# Substitutions in a minibinder against a cyanobacterial protein

The target is a putative restriction endonuclease domain-containing protein from Cyanophyceae.

Target sequence: MSPSDSLEDSQTKMREYIDNQVKLGWLINRKTRQVEIYRQEKPTQVLDSPTQLFGEDILPGFILNLQLVW

Starting binder sequence: MKRSLSERLARAARRNPNVSYGYPSVPASRFSSAVRRFVAAVARAARETDEDLVVVPFRAEREGDRVRFVIITNVSADDFFRALAEQ

The predicted pose of the binder on its target:
């Protein structure tokens, strides 16, 4: 599976998860350092090179330091 | 319980060798650290296999003093558990 072929598949899967009771999803692209945030009933948000992600209402007080991921 | 969603996620993970499946049940007091350890293991596995994408869908349910969450990711179960053991 190549990175370019899997991006569209992962985006489709993430939308399917959101449609099936997943409330928050992160699609983290380590090559571009972009993060897509998926939420129910909201447009996908794209962040360029963020340093942190927040758990919001699903994971109150949770902060992910993206140095663990890059 | 919402078995059909969990079963659908588990089935998807088994059909795609780059998708691993896990939903630890942990005491609520350990929930944030458990999620961090899980995500760190996914990220480590992705780096070690030259995988560009890390996929982290979240579903969490509180069950009394415990929290159960379901995460599906794009790394294999073998790579995930190896990375988890190395932490």
């Amino acid at each position: 599976m190549s990175p370019s072929d899997s991006l569209e598949d992962s985006q489709t899967k993430m939308r399917e998860y959101i449609d099936n009771q997943v409330k928050l999803g992160w699609l983290i692209n380590r090559k571009t350092r972009q993060v897509e945030i998926y939420r129910q009933e909201k447009p996908t948000q794209v962040l360029d090179s963020p340093t942190q992600l927040f758990g919001e209402d699903i994971l109150p007080g949770f902060i992910l330091n993206l140095q663990l991921v890059w | 319980m919402k078995r059909s969603l969990s079963e659908r996620l588990a089935r998807a993970a088994r059909r795609n060798p780059n998708v691993s499946y896990g939903y630890p049940s942990v005491p609520a007091s350990r929930f944030s650290s458990a999620v961090r350890r899980f995500v760190a293991a996914v990220a480590r596995a992705a780096r070690e296999t030259d995988e560009d994408l890390v996929v982290v869908p979240f579903r969490a349910e509180r069950e009394g003093d415990r929290v159960r969450f379901v995460i599906i990711t794009n790394v294999s179960a073998d790579d995930f558990f190896r990375a988890l053991a190395e932490q």

All structures and binding outcomes here are a computer model's predictions, not measurements.

## Design 1

In the starting binder, the first parent, I72 on strand 4 rests against target Y17. Does I72D strengthen, weaken or preserve binding?

It weakens it, by this estimate, and no reliable pose emerges. A charged aspartate is probably a poor replacement for isoleucine against an aromatic ring.

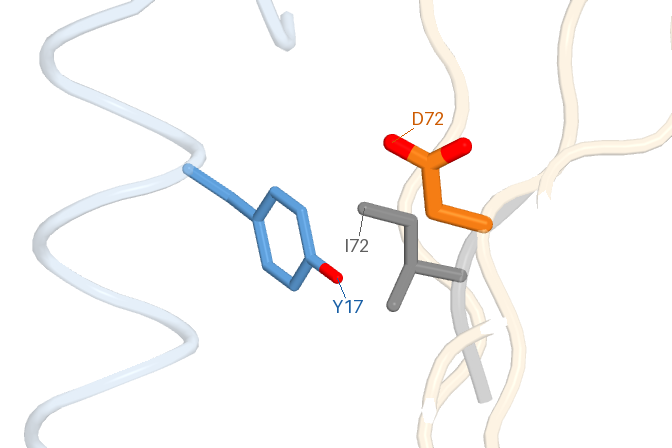
I72D beside target Y17, with the old side chain gray, the new one orange and the target blue. These views use one predicted model apiece and draw its polar contacts as dashes; some don't hold up in repeat predictions, and the text doesn't count them.

## Design 2

Binder loop residue N18 has no steady target contact. How does N18F compare with the parent in affinity?

It is predicted to fall short. The variant cannot be placed with confidence, and contacts do not explain the loss.

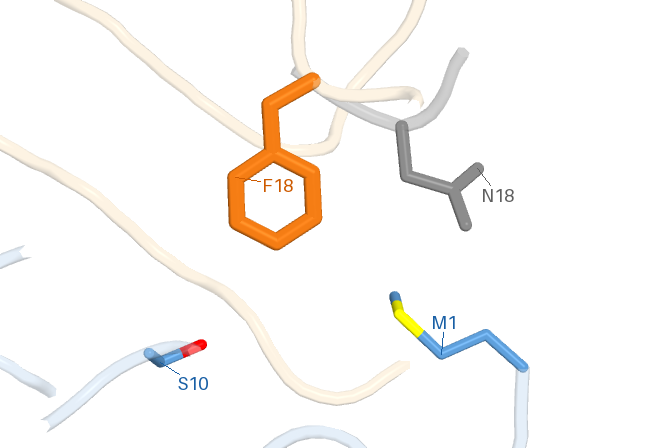
N18F laid onto the parent's pose, with target M1 and S10.

## Design 3

Binder L53, on strand 3, touches target S6, L7 and N29. Is there any binding benefit from L53N?

None: it is a predicted liability, with no dependable pose. In this parent, a polar amide apparently cannot replace leucine's nonpolar packing.

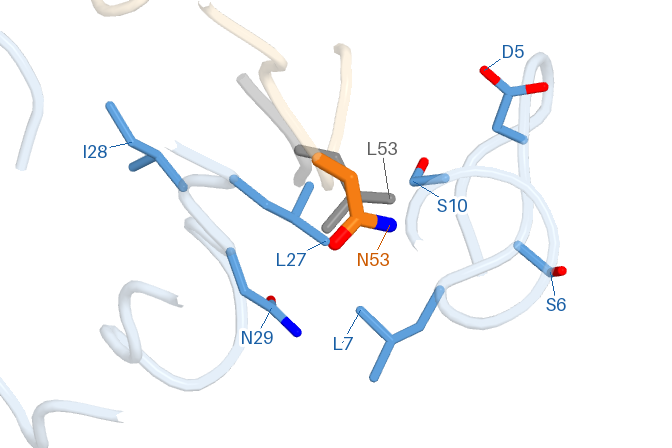
L53N among target S6, L7, L27 and N29.

## Design 4

Binder V56, on strand 3, lies against target W26, and their backbones share a hydrogen bond. Is binding preserved with V56H?

No, predicted binding is greatly reduced, and the pose is uncertain. Valine suits strands, and the larger, more polar histidine may disrupt this pairing.

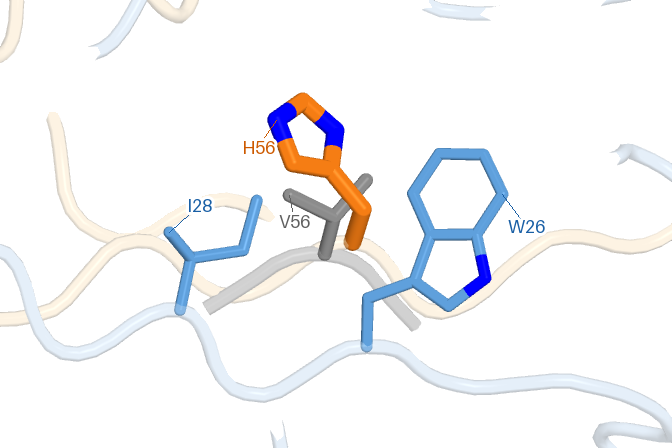
V56H beside target W26 and I28.

## Design 5

Binder loop residue N16 makes no lasting contact with the target. Does N16H outperform the parent?

Yes, it is predicted to, and it becomes the parent. H16 grazes target K13, while binder V54 gains contact with target V69. The ring may offer extra reach, though so light a touch explains little.

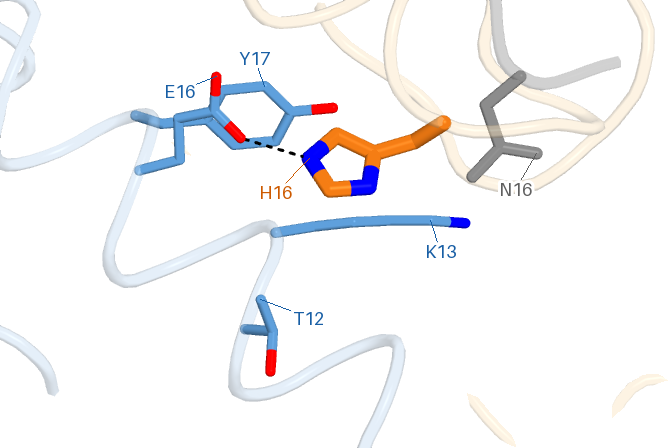
N16H near target K13, E16 and Y17, with the old binder laid onto the new pose.

## Design 6

Binder L53 now sits against target L7, L27 and N29. Would L53N help or hurt with H16 present?

It hurts badly in the prediction, again leaving no reliable pose. H16 alone does not seem to compensate for losing leucine's packing.

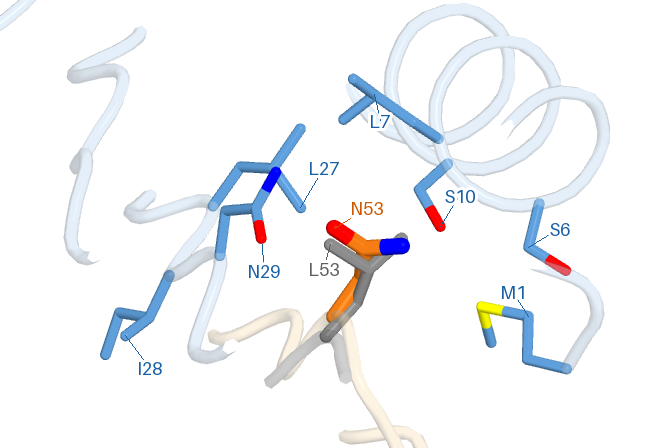
L53N with target L7, L27 and N29.

## Design 7

Binder P57, on strand 3, contacts target M14, Y17 and V22. What is your estimate: does P57A strengthen, weaken or preserve binding?

It strengthens predicted binding greatly and joins H16 in the parent. A57 keeps only the V22 contact, while binder F69 gains target I58. Removing proline's constraint probably lets the strand pair more comfortably with the target.

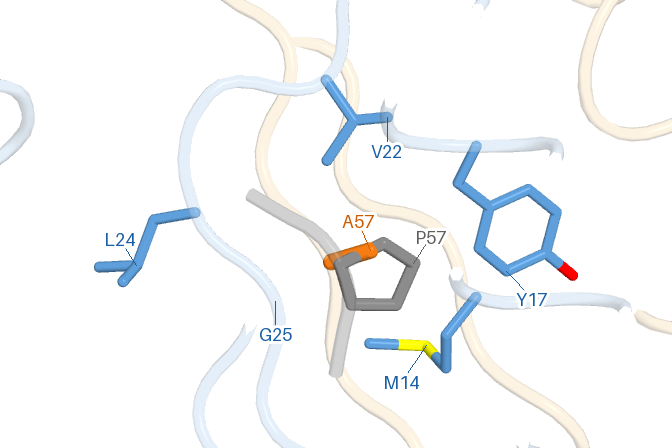
P57A facing target M14, Y17 and V22.

## Design 8

Binder V39, on helix 2, meets target L64. How does the affinity of V39L compare with the parent's?

Its predicted affinity is lower. L39 meets target W26 and F62 instead, and binder R47 loses its hydrogen bond to target V69. The longer side chain may nudge the helix out of place.

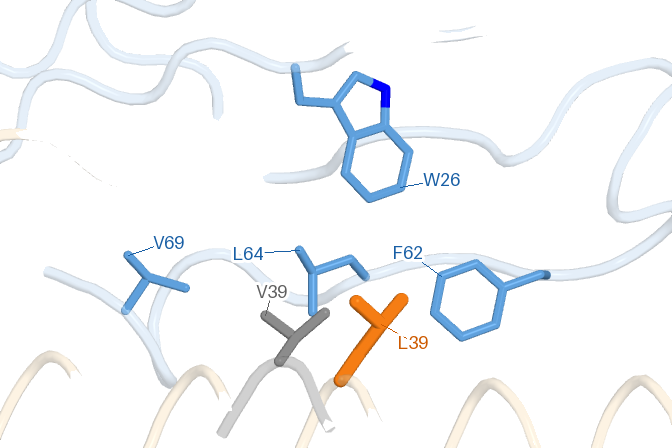
V39L among target W26, F62 and L64.

## Design 9

Binder loop residue D52 touches target K31 and forms a backbone hydrogen bond with target R30. Does D52A bring any benefit?

No, it is expected to weaken binding. Both contacts survive, while helix 2 contacts rearrange. Aspartate's negative charge may be useful near these two positive residues.

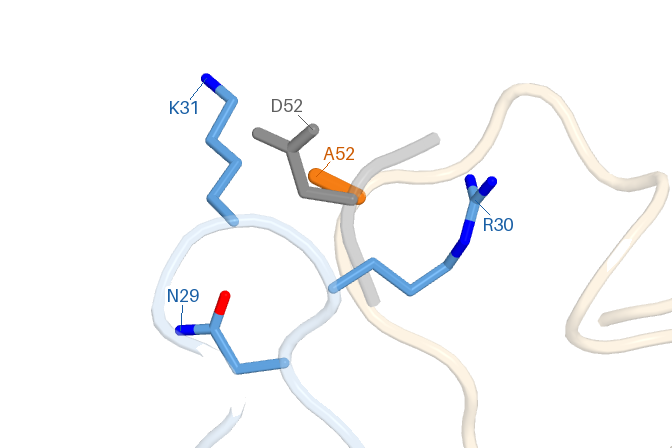
D52A beside target N29, R30 and K31.

## Design 10

Binder R15, on helix 1, has no steady partner; S32, on helix 2, touches target F62; and L53 touches target L7, L27 and N29. Is binding preserved with R15S, S32Y and L53Y together?

No, predicted binding drops sharply. S15 stays unengaged, and Y32 adds packing and a hydrogen bond to the backbone of target G61. Y53 loses target L27, perhaps fitting less well, but no substitution can be blamed individually.

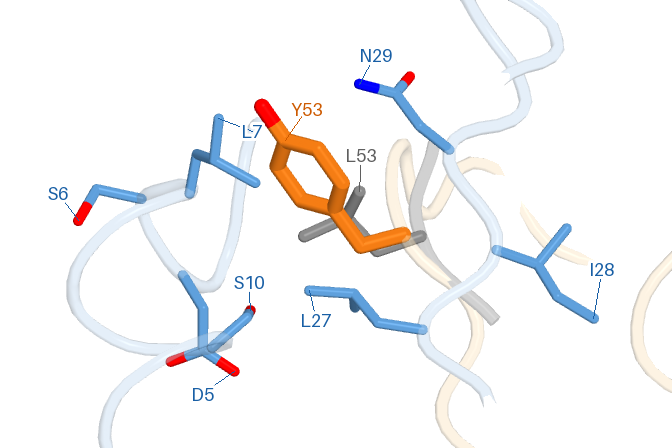
L53Y among target L7, L27 and N29.

## Design 11

D52N keeps the size of the binder residue that contacts target R30 and K31. Does it outperform the parent?

No, it is predicted to underperform by a wide margin. N52 retains both contacts, but binder V54 loses packing against target I28 and V69. Both neutral replacements fare worse, suggesting that the charge matters.

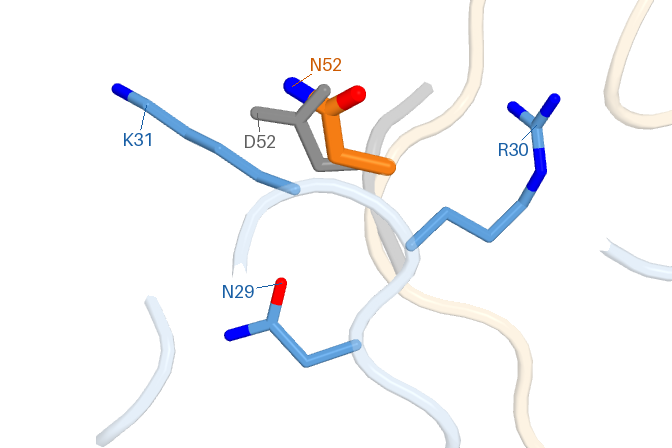
D52N beside target R30 and K31.

## Design 12

Binder F69, on strand 4, leans on target I58. Would F69I help or hurt the interaction?

It hurts the modelled interaction greatly. I69 still reaches I58, but binder helix 2 trades contacts around target F62, L64 and V69. The aromatic ring may help support the binder's shape.

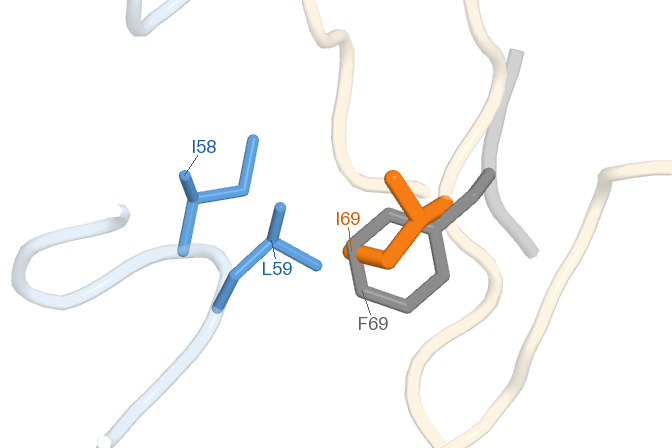
F69I next to target I58 and L59.

## Design 13

On binder strand 3, L53 contacts target L7, L27 and N29; V54 contacts target I28, R30 and V69; and F58 lies against target L24, W26, I58 and L59. Do L53D, V54I and F58L together strengthen, weaken or preserve binding?

They weaken it, by this estimate, and the pose shifts. D53 hydrogen-bonds to target S6 and S10. I54 and L58 keep their backbone bonds, but of their packing only L58's with target I58 remains. Lost nonpolar contact may outweigh the new bonds, though the substitutions' effects cannot be separated.

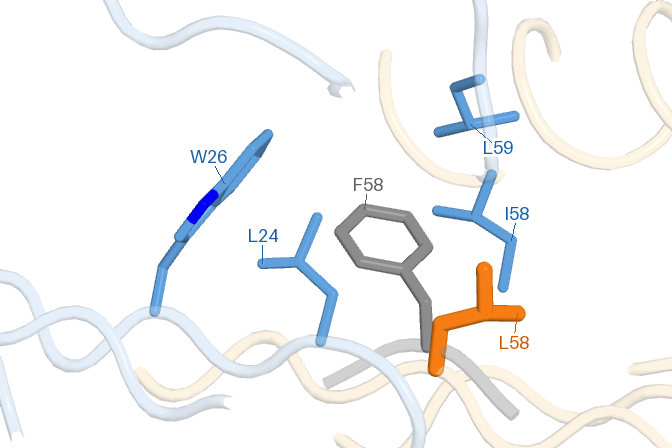
F58L with target L24, W26, I58 and L59.

## Design 14

Binder R47, on helix 2, lies against the similarly charged target R30 and hydrogen-bonds to the backbone of target L68 and V69. Binder L53 and V54 cover target L7 and L27 through R30. How does combining R47K, L53N and V54T compare with the parent?

It falls far short in predicted affinity. K47 only brushes the target, N53 touches target L7 and hydrogen-bonds to N29, and T54 keeps just its backbone bond. Loosening helix and strand together is a plausible cause.

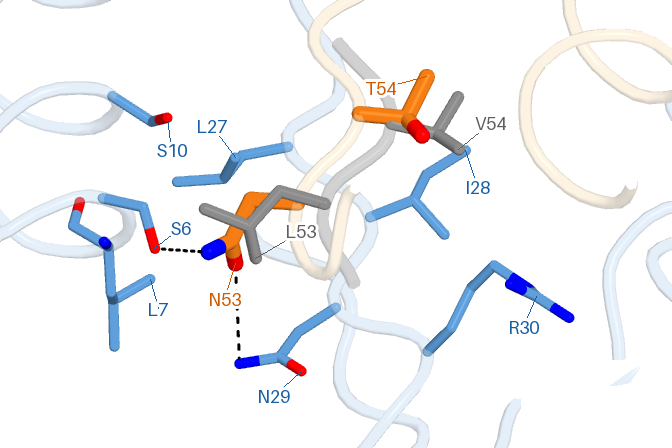
L53N and V54T near target L7, I28, N29 and R30.

## Design 15

Binder H16 now lightly touches target Y17. Is there any benefit in reverting it with H16N?

None: predicted binding worsens. N16 has no steady contact, and binder R47 loses its hydrogen bond to target V69. As in design 5, histidine is favored, possibly through indirect effects.

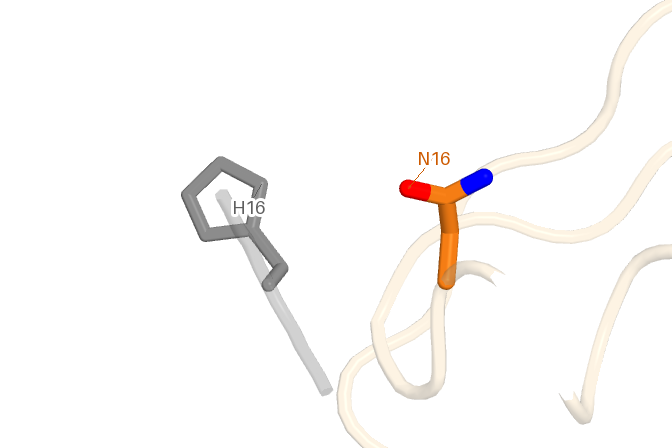
H16N, with the old binder laid onto the new pose.

## Design 16

Binder R47 bonds to the target backbone at L68 and V69, close to the positive target R30. Is binding preserved with R47W?

No, it is much reduced in the model. W47 lies against target L68, V69 and W70 without those hydrogen bonds, and binder V54 and F69 lose contacts. Arginine's bonding probably outweighs any repulsion.

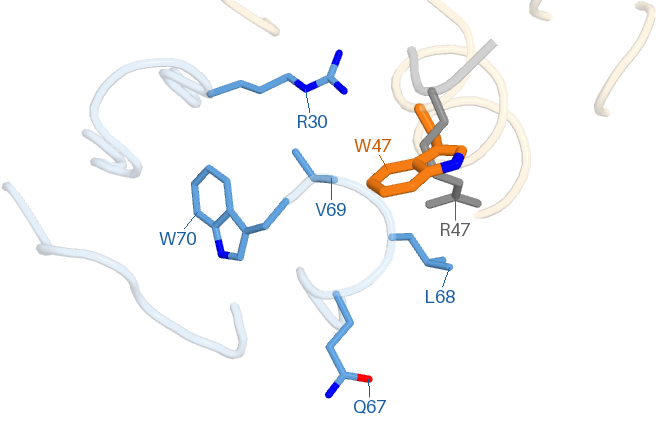
R47W near target R30, L68, V69 and W70, with the old binder laid onto the new pose.

## Design 17

Binder A12, on helix 1, scarcely reaches target Y17. Binder L53 touches target L7, L27 and N29, and F58 touches target L24, W26, I58 and L59. Do A12L, L53N and F58L together outperform the parent?

Yes, in predicted binding, and all three are kept. L12 settles against target E16, Y17 and N20. N53 touches target L7 and L27 and hydrogen-bonds to the backbone of target D5, a residue that binder N18 also engages. L58 keeps its backbone bonds and touches target W26. Since L53N alone hurt earlier parents, L12's added packing is a plausible source of the gain, but no design isolates it.

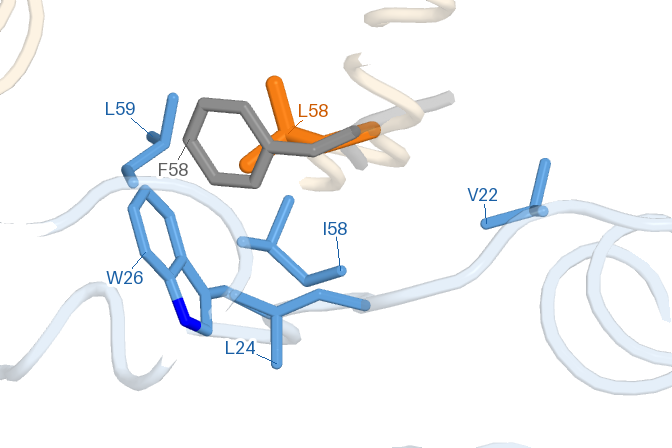
F58L among target V22, L24, W26, I58 and L59.

## Design 18

Binder A60, on strand 3, just skims target I58 and L59. Would A60L help or hurt?

It is predicted to hurt severely. L60 packs against target L59, but binder L58 loses target W26, and binder V42 loses target L64. The extra bulk may wedge neighboring surfaces apart.

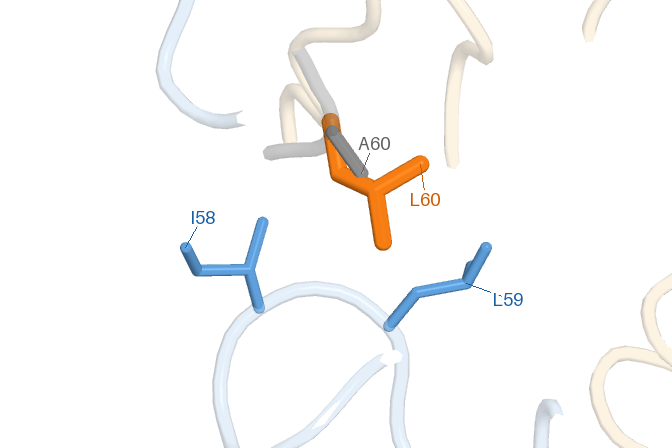
A60L beside target I58 and L59.

## What this target wants

Design 17 is the best overall, with far better predicted binding than the start. It carries A12L, N16H, L53N, P57A and F58L.

Final sequence: MKRSLSERLARLARRHPNVSYGYPSVPASRFSSAVRRFVAAVARAARETDEDNVVVALRAEREGDRVRFVIITNVSADDFFRALAEQ

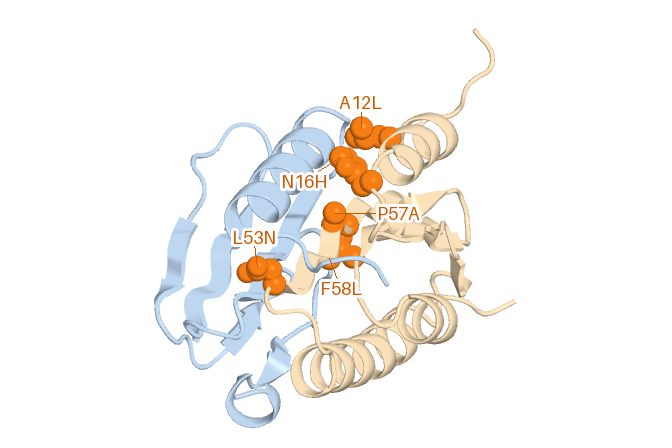
The final complex, with the target pale blue, the binder pale orange and the changed side chains as orange spheres.

The predictions favor a binder whose backbone at positions 52, 54, 56 and 58 pairs with target R30, I28, W26 and K23/L24, respectively. Along this stretch they prefer a negative aspartate at 52, compact valine at 56 and alanine over proline at 57. Leucine beats asparagine at 53 as a single change; N53 and L58 appear in an improvement only together with L12.

On one flank, the favored binder places nonpolar L12, the H16 ring and nonpolar I72 around target Y17. On the other, helix 2 covers target L59, F62 and L64 with nonpolar side chains, while binder R47 donates a hydrogen bond to the target backbone and aromatic F69 meets target L59.

The predictions discourage extra bulk at binder positions 18, 39, 56 and 60, a neutral residue at 52, aspartate at 72, tryptophan at 47 and isoleucine at 69. They favor added contact where the existing strand pairing and helix packing can accommodate it.